Mutations in a nanobody designed against a Legionella DUF4286 family protein

The surface at issue on the target, a DUF4286 family protein from Legionella, is a patch of β-strands with neighbouring loops and part of a helix. It mixes nonpolar, polar and charged side chains. The binder is a nanobody (VHH) with three variable loops, CDR1 to CDR3. All structures and binding effects described here, however plausible, are computed predictions and have not been measured.

Target sequence, possibly one domain of the protein: MINQDNIIYEVNVCTHADIADEYYSWLREHTQQMLSFSGFKEVSILKEIKSDVKNLHYFTVHYYVESLHALEQYLSQHAEYMRAQALEKFSGQFTVSRRVFAVVYENRQ

Starting nanobody: EVQLQASGGGLVQAGGSLRLSCAASGRSSGFLRTAWFRQAPGKEREFVTAIALDGRTTSYTDSVKGRFTISRDNAKNTVYLEMNSLKPEDTAVYYCATDNNPEVDLSGDPSEYKYWGQGTQVTVSS

This is the structural model for those sequences.
Amino acid sequence: MINQDNIIYEVNVCTHADIADEYYSWLREHTQQMLSFSGFKEVSILKEIKSDVKNLHYFTVHYYVESLHALEQYLSQHAEYMRAQALEKFSGQFTVSRRVFAVVYENRQ
Amino acid sequence: EVQLQASGGGLVQAGGSLRLSCAASGRSSGFLRTAWFRQAPGKEREFVTAIALDGRTTSYTDSVKGRFTISRDNAKNTVYLEMNSLKPEDTAVYYCATDNNPEVDLSGDPSEYKYWGQGTQVTVSS
């Protein structure tokens, strides 16, 4: 059974190294805006340790969203506008892919 | 604007190998997803393989799986197609194509690719 609460919305971004610092600075601000949407609780920006691909920078963003319903509301109502911001500034210089996970077990100390 | 130069074609015996290169240049760096298409005389252009900027997401048409390998070197803005175990039916003009779509959905539809290189001829003799 897949729990529709405790959702991770994962956004994977690959950029050219030339713009990676500018992209990261923009991403910090962008992710704060994302937290304003209902049900978006936390965000982590992750960088891959020991990447083998030269001249590329990889970022993974995990948004912790309280429910799949909240994520679906964002996707239907806001995602197009939010995604357009990256295209306006960085068109031709990044790629993106997305996955959605349900957290089925978590133990934090 | 992106300009593509495809090279590395030639004549090779069946069972042989070739390496094609697709080098990108121009003012825009929109070399995001890159595909190889091929066209044999009297046939429609067909999708062969594609790779995303991440260098990890790839797609291959069934007839080349296990024989062809796509890769990229972003320091040189170049995509490579390593072709092994070549067959006479691989004979075609090979075209590289790219666009600036950031989504890593690798399409086999030629109309989705905005920039095209000149072709390079691959001829496989029996």

Numbering runs sequentially along each chain and follows no antibody convention. Each trial mutates the template, meaning the best design so far, and is judged against it. The first template is the starting nanobody, which cannot be placed reliably on the target.

Trial 1 makes L32Q in CDR1, replacing a leucine whose contacts are unknown. The mutation is predicted to leave binding about as it is. The complex remains uncertain with the polar glutamine, and the template is kept.

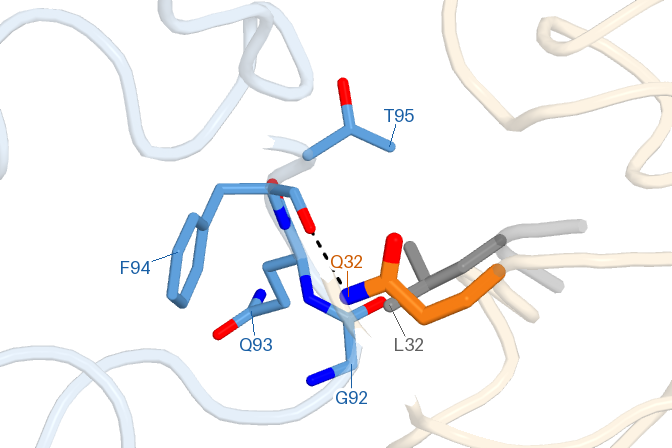
Binder mutation L32Q, with the old side chain in gray, the new one in orange, and target G92, Q93, F94 and T95 in blue. Only one of the repeated predictions is pictured each time, with dashes for its possible hydrogen bonds; a bond that most other predictions lack is treated as absent in the text.

Trial 2 makes S29L, exchanging a small polar CDR1 residue, also without assigned contacts, for a larger nonpolar one. Judged against the template, it confers diminished binding in the prediction. No dependable contacts emerge to explain the loss, and S29 stays.

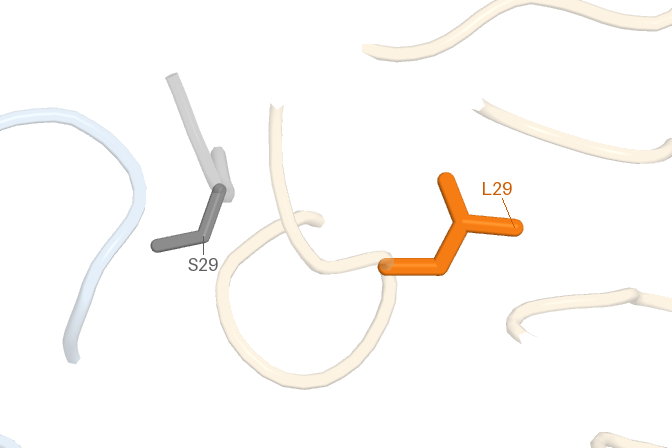
Binder mutation S29L, with the old binder laid onto the new pose and no target residue near enough to draw.

Trial 3 tests L53F+P102R, putting an aromatic ring in CDR2 and a positive charge in CDR3, where neither old residue has a known partner. This binder is expected to bind more weakly than the template. Its placement is unresolved, and the effects of the added bulk and the lost proline cannot be separated. Both mutations are dropped.

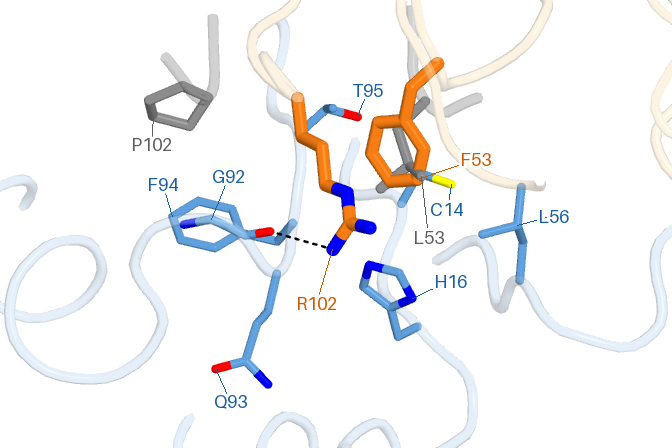
Binder mutations L53F+P102R with target C14, H16, L56 and G92 to T95.

Trial 4 makes G30V, giving a branched side chain to a CDR1 glycine of undetermined contacts. Predicted binding holds at about the same level. V30 just grazes target G92, apparently too lightly to matter, and the mutation is not adopted.

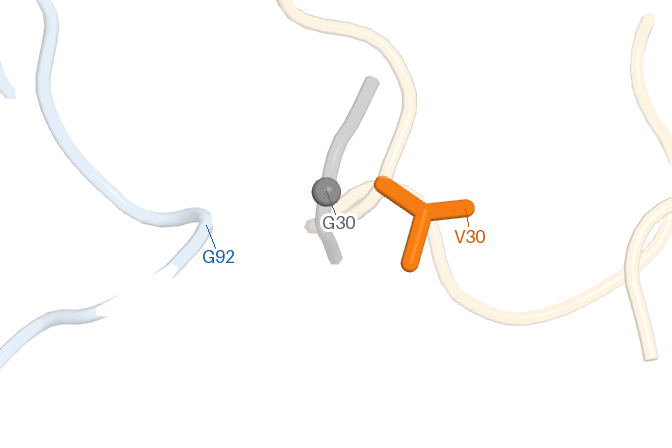
Binder mutation G30V beside target G92.

Trial 5 makes V104I, adding one carbon to a CDR3 valine with no established partners. Carrying it, the nanobody is predicted to bind much as the template does. This conservative change leaves the pose in doubt, and the template is unchanged.

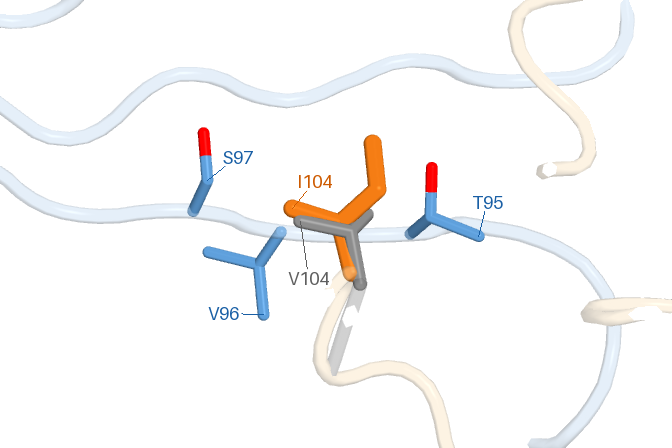
Binder mutation V104I with target T95, V96 and S97.

Trial 6 tests L32F+V104Y, turning two aliphatic residues of unknown contacts into aromatic ones. With this pair, the modelled binder grips the target worse. There is no trustworthy pose to show what either ring does, and the pair is discarded.

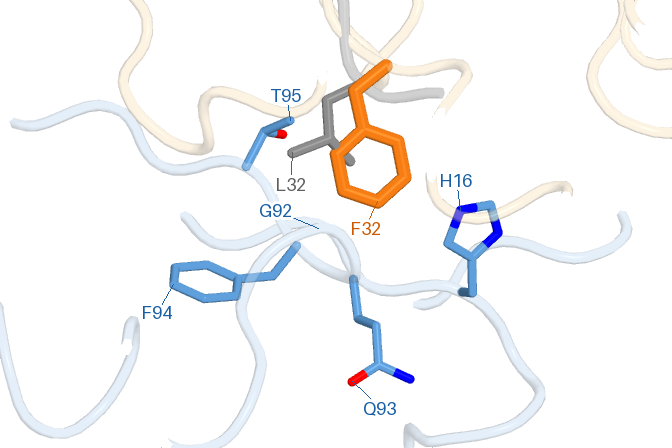
Binder mutation L32F with target H16 and G92 to T95.

Trial 7 makes V104Y alone, with the valine's contacts still undefined. The mutation weakens predicted binding and is set aside. Tyrosine is therefore unfavorable without L32F. Since isoleucine is tolerated, the ring's size or its hydroxyl may be the difficulty, although the structure is too uncertain to confirm this.

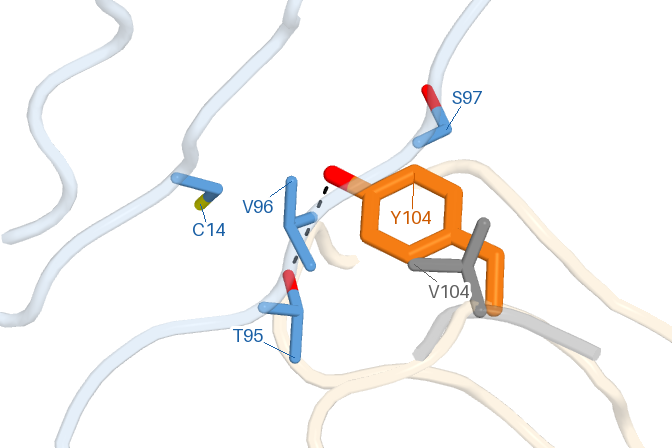
Binder mutation V104Y with target C14, T95, V96 and S97.

Trial 8 makes L53V, shortening a CDR2 leucine that has no assigned partner. Relative to the template, computed binding is diminished. The pose remains unsettled, so a need for leucine's reach or shape is only an inference. L53 stays.

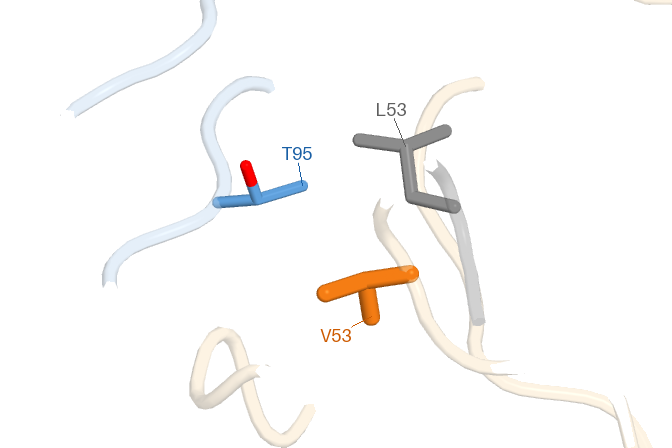
Binder mutation L53V near target T95, with the old binder laid onto the new pose.

Trial 9 makes L32R, substituting a long, positively charged side chain for the CDR1 leucine of unknown contacts. This binder is predicted to bind more weakly than the template. No reliable contacts account for the result, and the arginine is rejected.

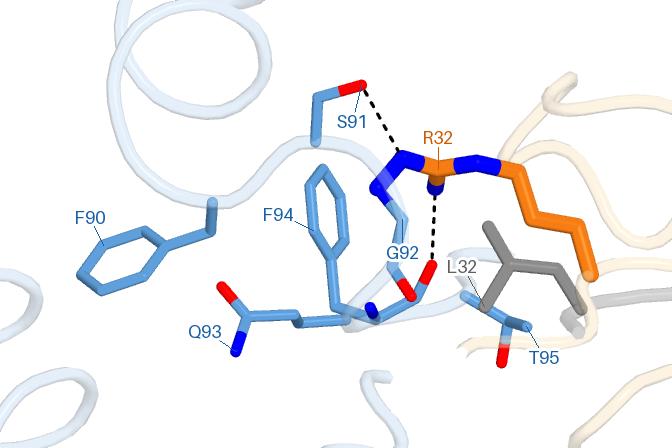
Binder mutation L32R with target residues F90 to T95.

Trial 10 makes G30S, adding a small hydroxyl-bearing side chain at the CDR1 glycine, whose partners are undefined. Predicted binding improves, and this design becomes the template. The nanobody now has an interpretable pose, yet S30 makes no consistent contact with the target. Serine may help indirectly by restraining the loop. Valine would also restrict the backbone and brings no gain, so small size or polarity probably matters too.

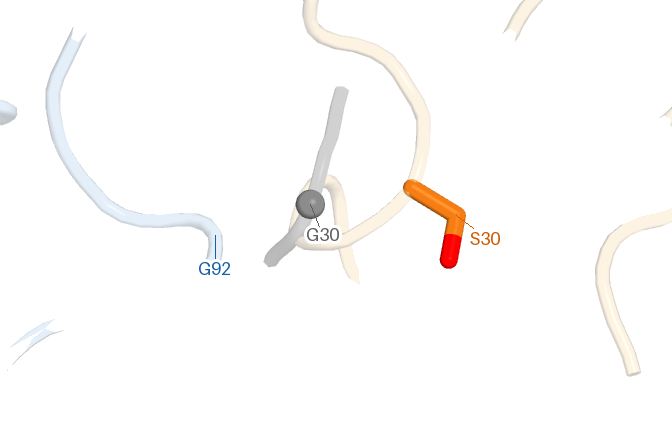
Binder mutation G30S beside target G92.

Trial 11 tests L53I+V104P. In the template, binder L53 rests against target H16, L56, F94 and T95. Binder V104 lies against target T95 and S97, and its backbone hydrogen-bonds to that of target V96. Carrying the pair, the nanobody is expected to be a far weaker binder. It loses its defined pose, and neither mutation is kept. Proline lacks an amide hydrogen and could disrupt the backbone pairing, while isoleucine branches closer to the main chain than leucine and may fit poorly. Either or both could be responsible.

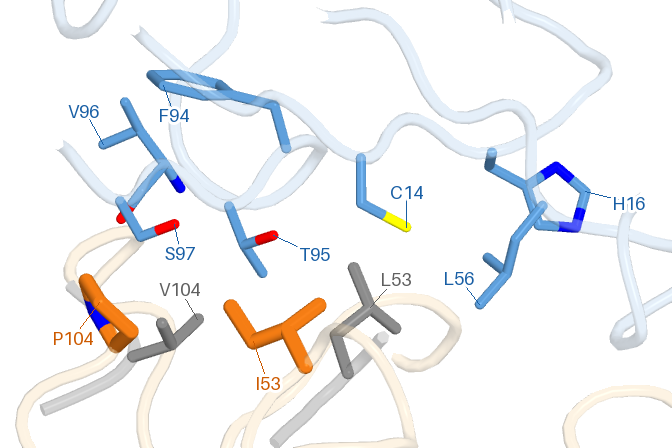
Binder mutations L53I+V104P with target C14, H16, L56 and F94 to S97.

Trial 12 tests L32V+V104L. Binder L32 touches target G92 and T95, while V104 meets target T95 and S97 and pairs with the V96 backbone. With these mutations, the modelled binder grips the target far better, and both enter the template. V32 retains only the contact with G92. L104 preserves the valine's contacts and backbone hydrogen bond and also presses against target V96. Leucine may cover this strand more fully while the shorter residue at 32 makes room near T95, but neither mutation is tested alone, so the gain belongs to the pair.

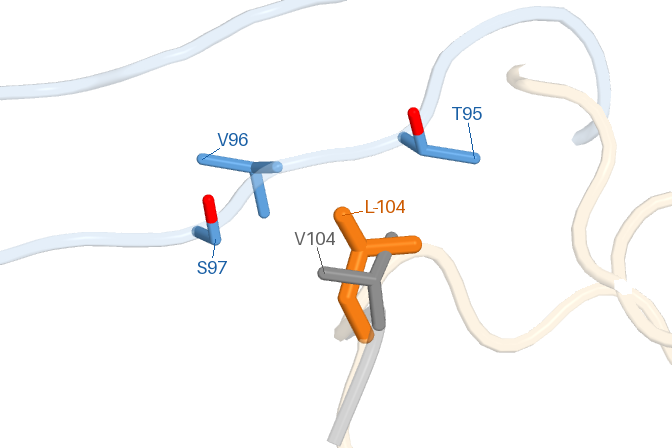
Binder mutation V104L with target T95, V96 and S97.

Trial 13 tests L53T+D54H in CDR2. Binder L53 now nestles among target H16, L56, Q93, F94 and T95, and D54 touches target C14 and hydrogen-bonds through its backbone to target Y58. Predicted binding worsens greatly. The binder can no longer be placed with confidence, and the template stands. Threonine probably supplies too little nonpolar surface, though the change in charge and shape at 54 may also contribute.

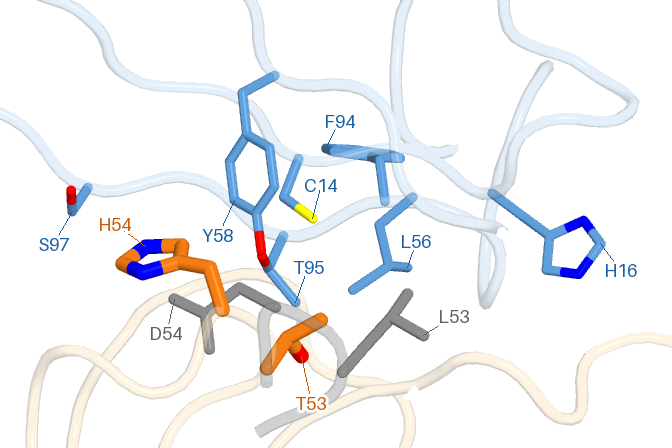
Binder mutations L53T+D54H with target C14, H16, L56, Y58, F94, T95 and S97.

Trial 14 tests L53Q+R56V. Binder L53 occupies the same patch, while binder R56 forms a salt bridge with target E48 and leans on target Y58. The pair sharply weakens computed binding and is dropped. No clear pose survives. Plausible causes are a polar amide in a site suited to leucine and a valine that cannot pair with E48, but their shares are unknown.

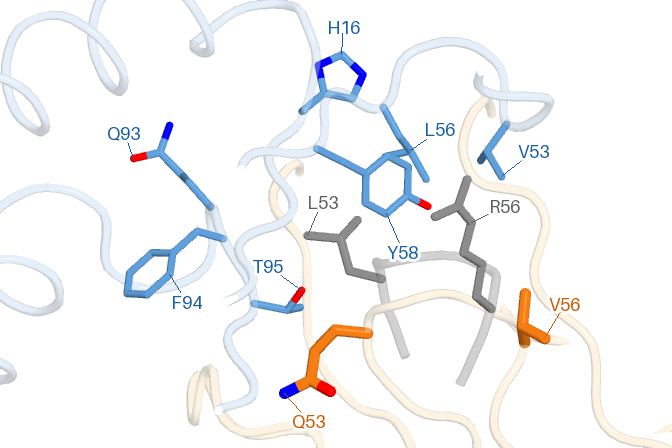
Binder mutations L53Q+R56V with target H16, V53, L56, Y58 and Q93 to T95.

Trial 15 makes A52S, adding a hydroxyl to a CDR2 alanine that only brushes target T95. Judged against the template, it confers greatly diminished binding in the prediction. The pose becomes uncertain, and A52 is retained. So light a contact does not explain so large a loss. The hydroxyl may instead disturb the loop that positions neighbouring L53.

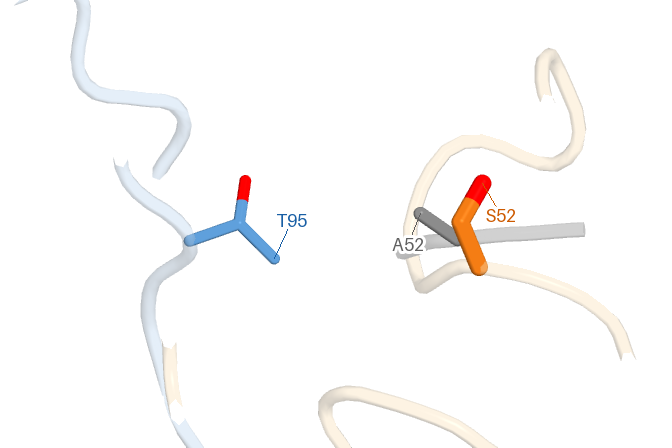
Binder mutation A52S beside target T95.

Trial 16 tests R56M+L104M. It replaces the arginine that engages target E48 and Y58, and the leucine that lies along target T95, V96 and S97. This binder is expected to bind far more weakly than the template. Its contacts cannot be assigned, and both mutations are discarded. Methionine keeps much of arginine's length but lacks its charge, and at 104 it is more flexible than leucine. A lost salt bridge, looser packing or both may underlie the result.

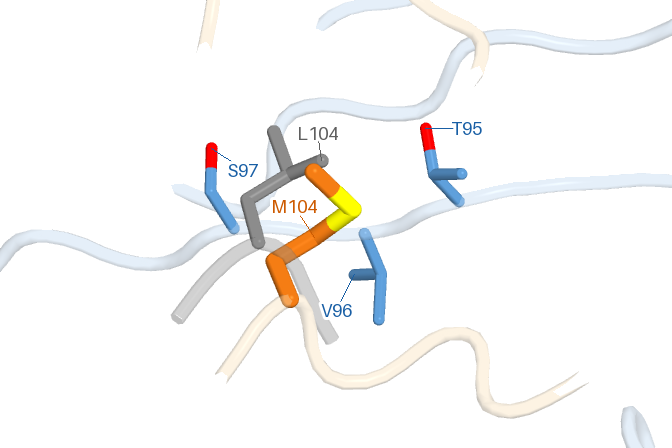
Binder mutation L104M with target T95, V96 and S97.

Trial 17 makes P102Y in CDR3. The proline sits against target L87, F94 and V96 and shares a backbone hydrogen bond with V96. Predicted binding worsens greatly, so P102 stays. The tyrosine keeps the backbone bond and the L87 contact, and it touches and hydrogen-bonds to target S91, but it gives up the packing against F94 and V96. The new polar bond apparently cannot repay the loss of compact hydrophobic contact, and perhaps of proline's rigidity.

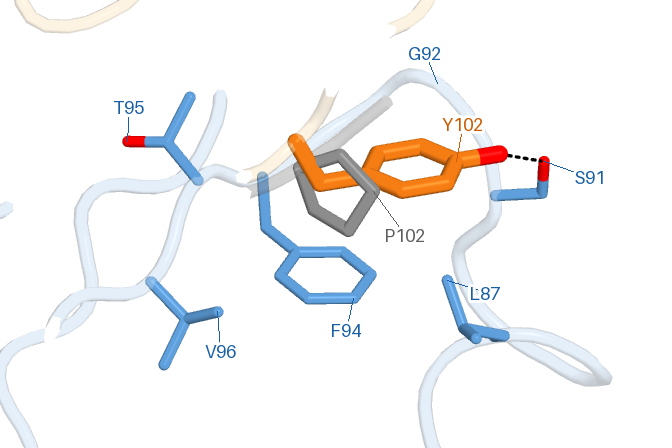
Binder mutation P102Y with target L87, S91, G92, F94, T95 and V96.

Trial 18 makes G55V at a CDR2 glycine in marginal contact with target L56. Carrying it, the nanobody is predicted to be a stronger binder than the template, and the mutation is adopted. Binder V55 settles against target V53 and L56, probably covering nonpolar surface that glycine leaves exposed.

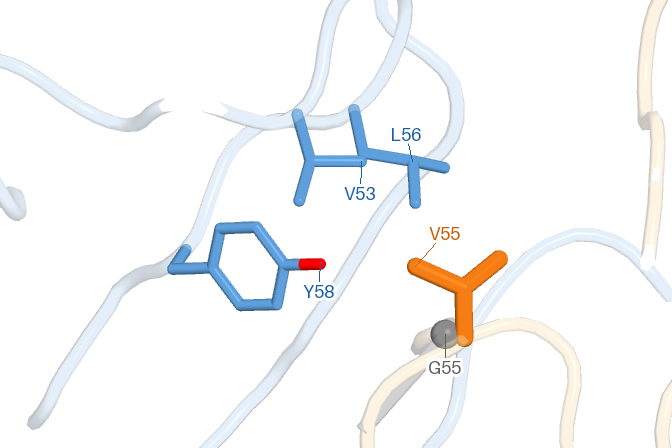
Binder mutation G55V with target V53, L56 and Y58.

The best design overall carries G30S+L32V+G55V+V104L. It is predicted to bind far better than the starting nanobody, and its interface is modelled with moderate confidence.

Final nanobody: EVQLQASGGGLVQAGGSLRLSCAASGRSSSFVRTAWFRQAPGKEREFVTAIALDVRTTSYTDSVKGRFTISRDNAKNTVYLEMNSLKPEDTAVYYCATDNNPELDLSGDPSEYKYWGQGTQVTVSS

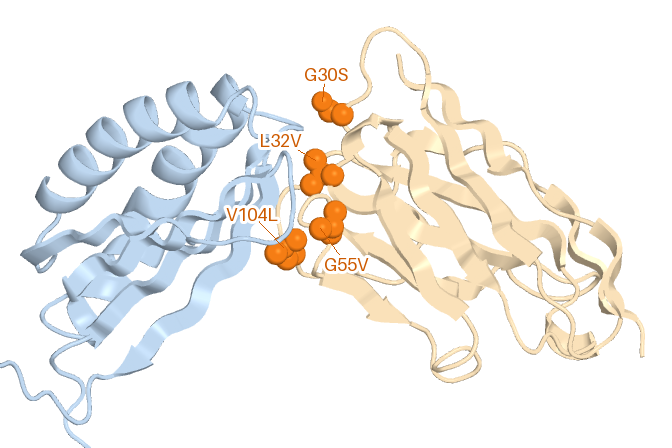
The whole final complex, with the target in pale blue, the binder in pale orange and the side chains that differ from the start as orange spheres.

The predictions favor a binder whose CDR3 pairs with the target strand around V96, using backbone hydrogen bonds from binder positions 102 and 104. Proline suits 102, where it fits against target L87, F94 and V96. A branched aliphatic residue suits 104, with leucine best when accompanied by valine at 32. Binder E103 adds a salt bridge to target R98, although no trial tests its importance. Near target G92, the favored CDR1 residues are small: V32 touches it, and S30 hydrogen-bonds to its backbone in the final model.

In CDR2, the predictions favor alanine at 52, leucine at 53 against target H16, Q93, F94 and T95, and valine at 55 against target V53 and L56. They also support keeping binder D54 against target C14 and Y58, and binder R56, which in the final model forms salt bridges with target E48 and D52, though both are mutated only in pairs. The changes to avoid are tyrosine at binder 102 or 104, arginine at 32, leucine at 29 and serine at 52. Every design tried that replaces binder L53 or removes the charge of R56 is also predicted to bind more weakly.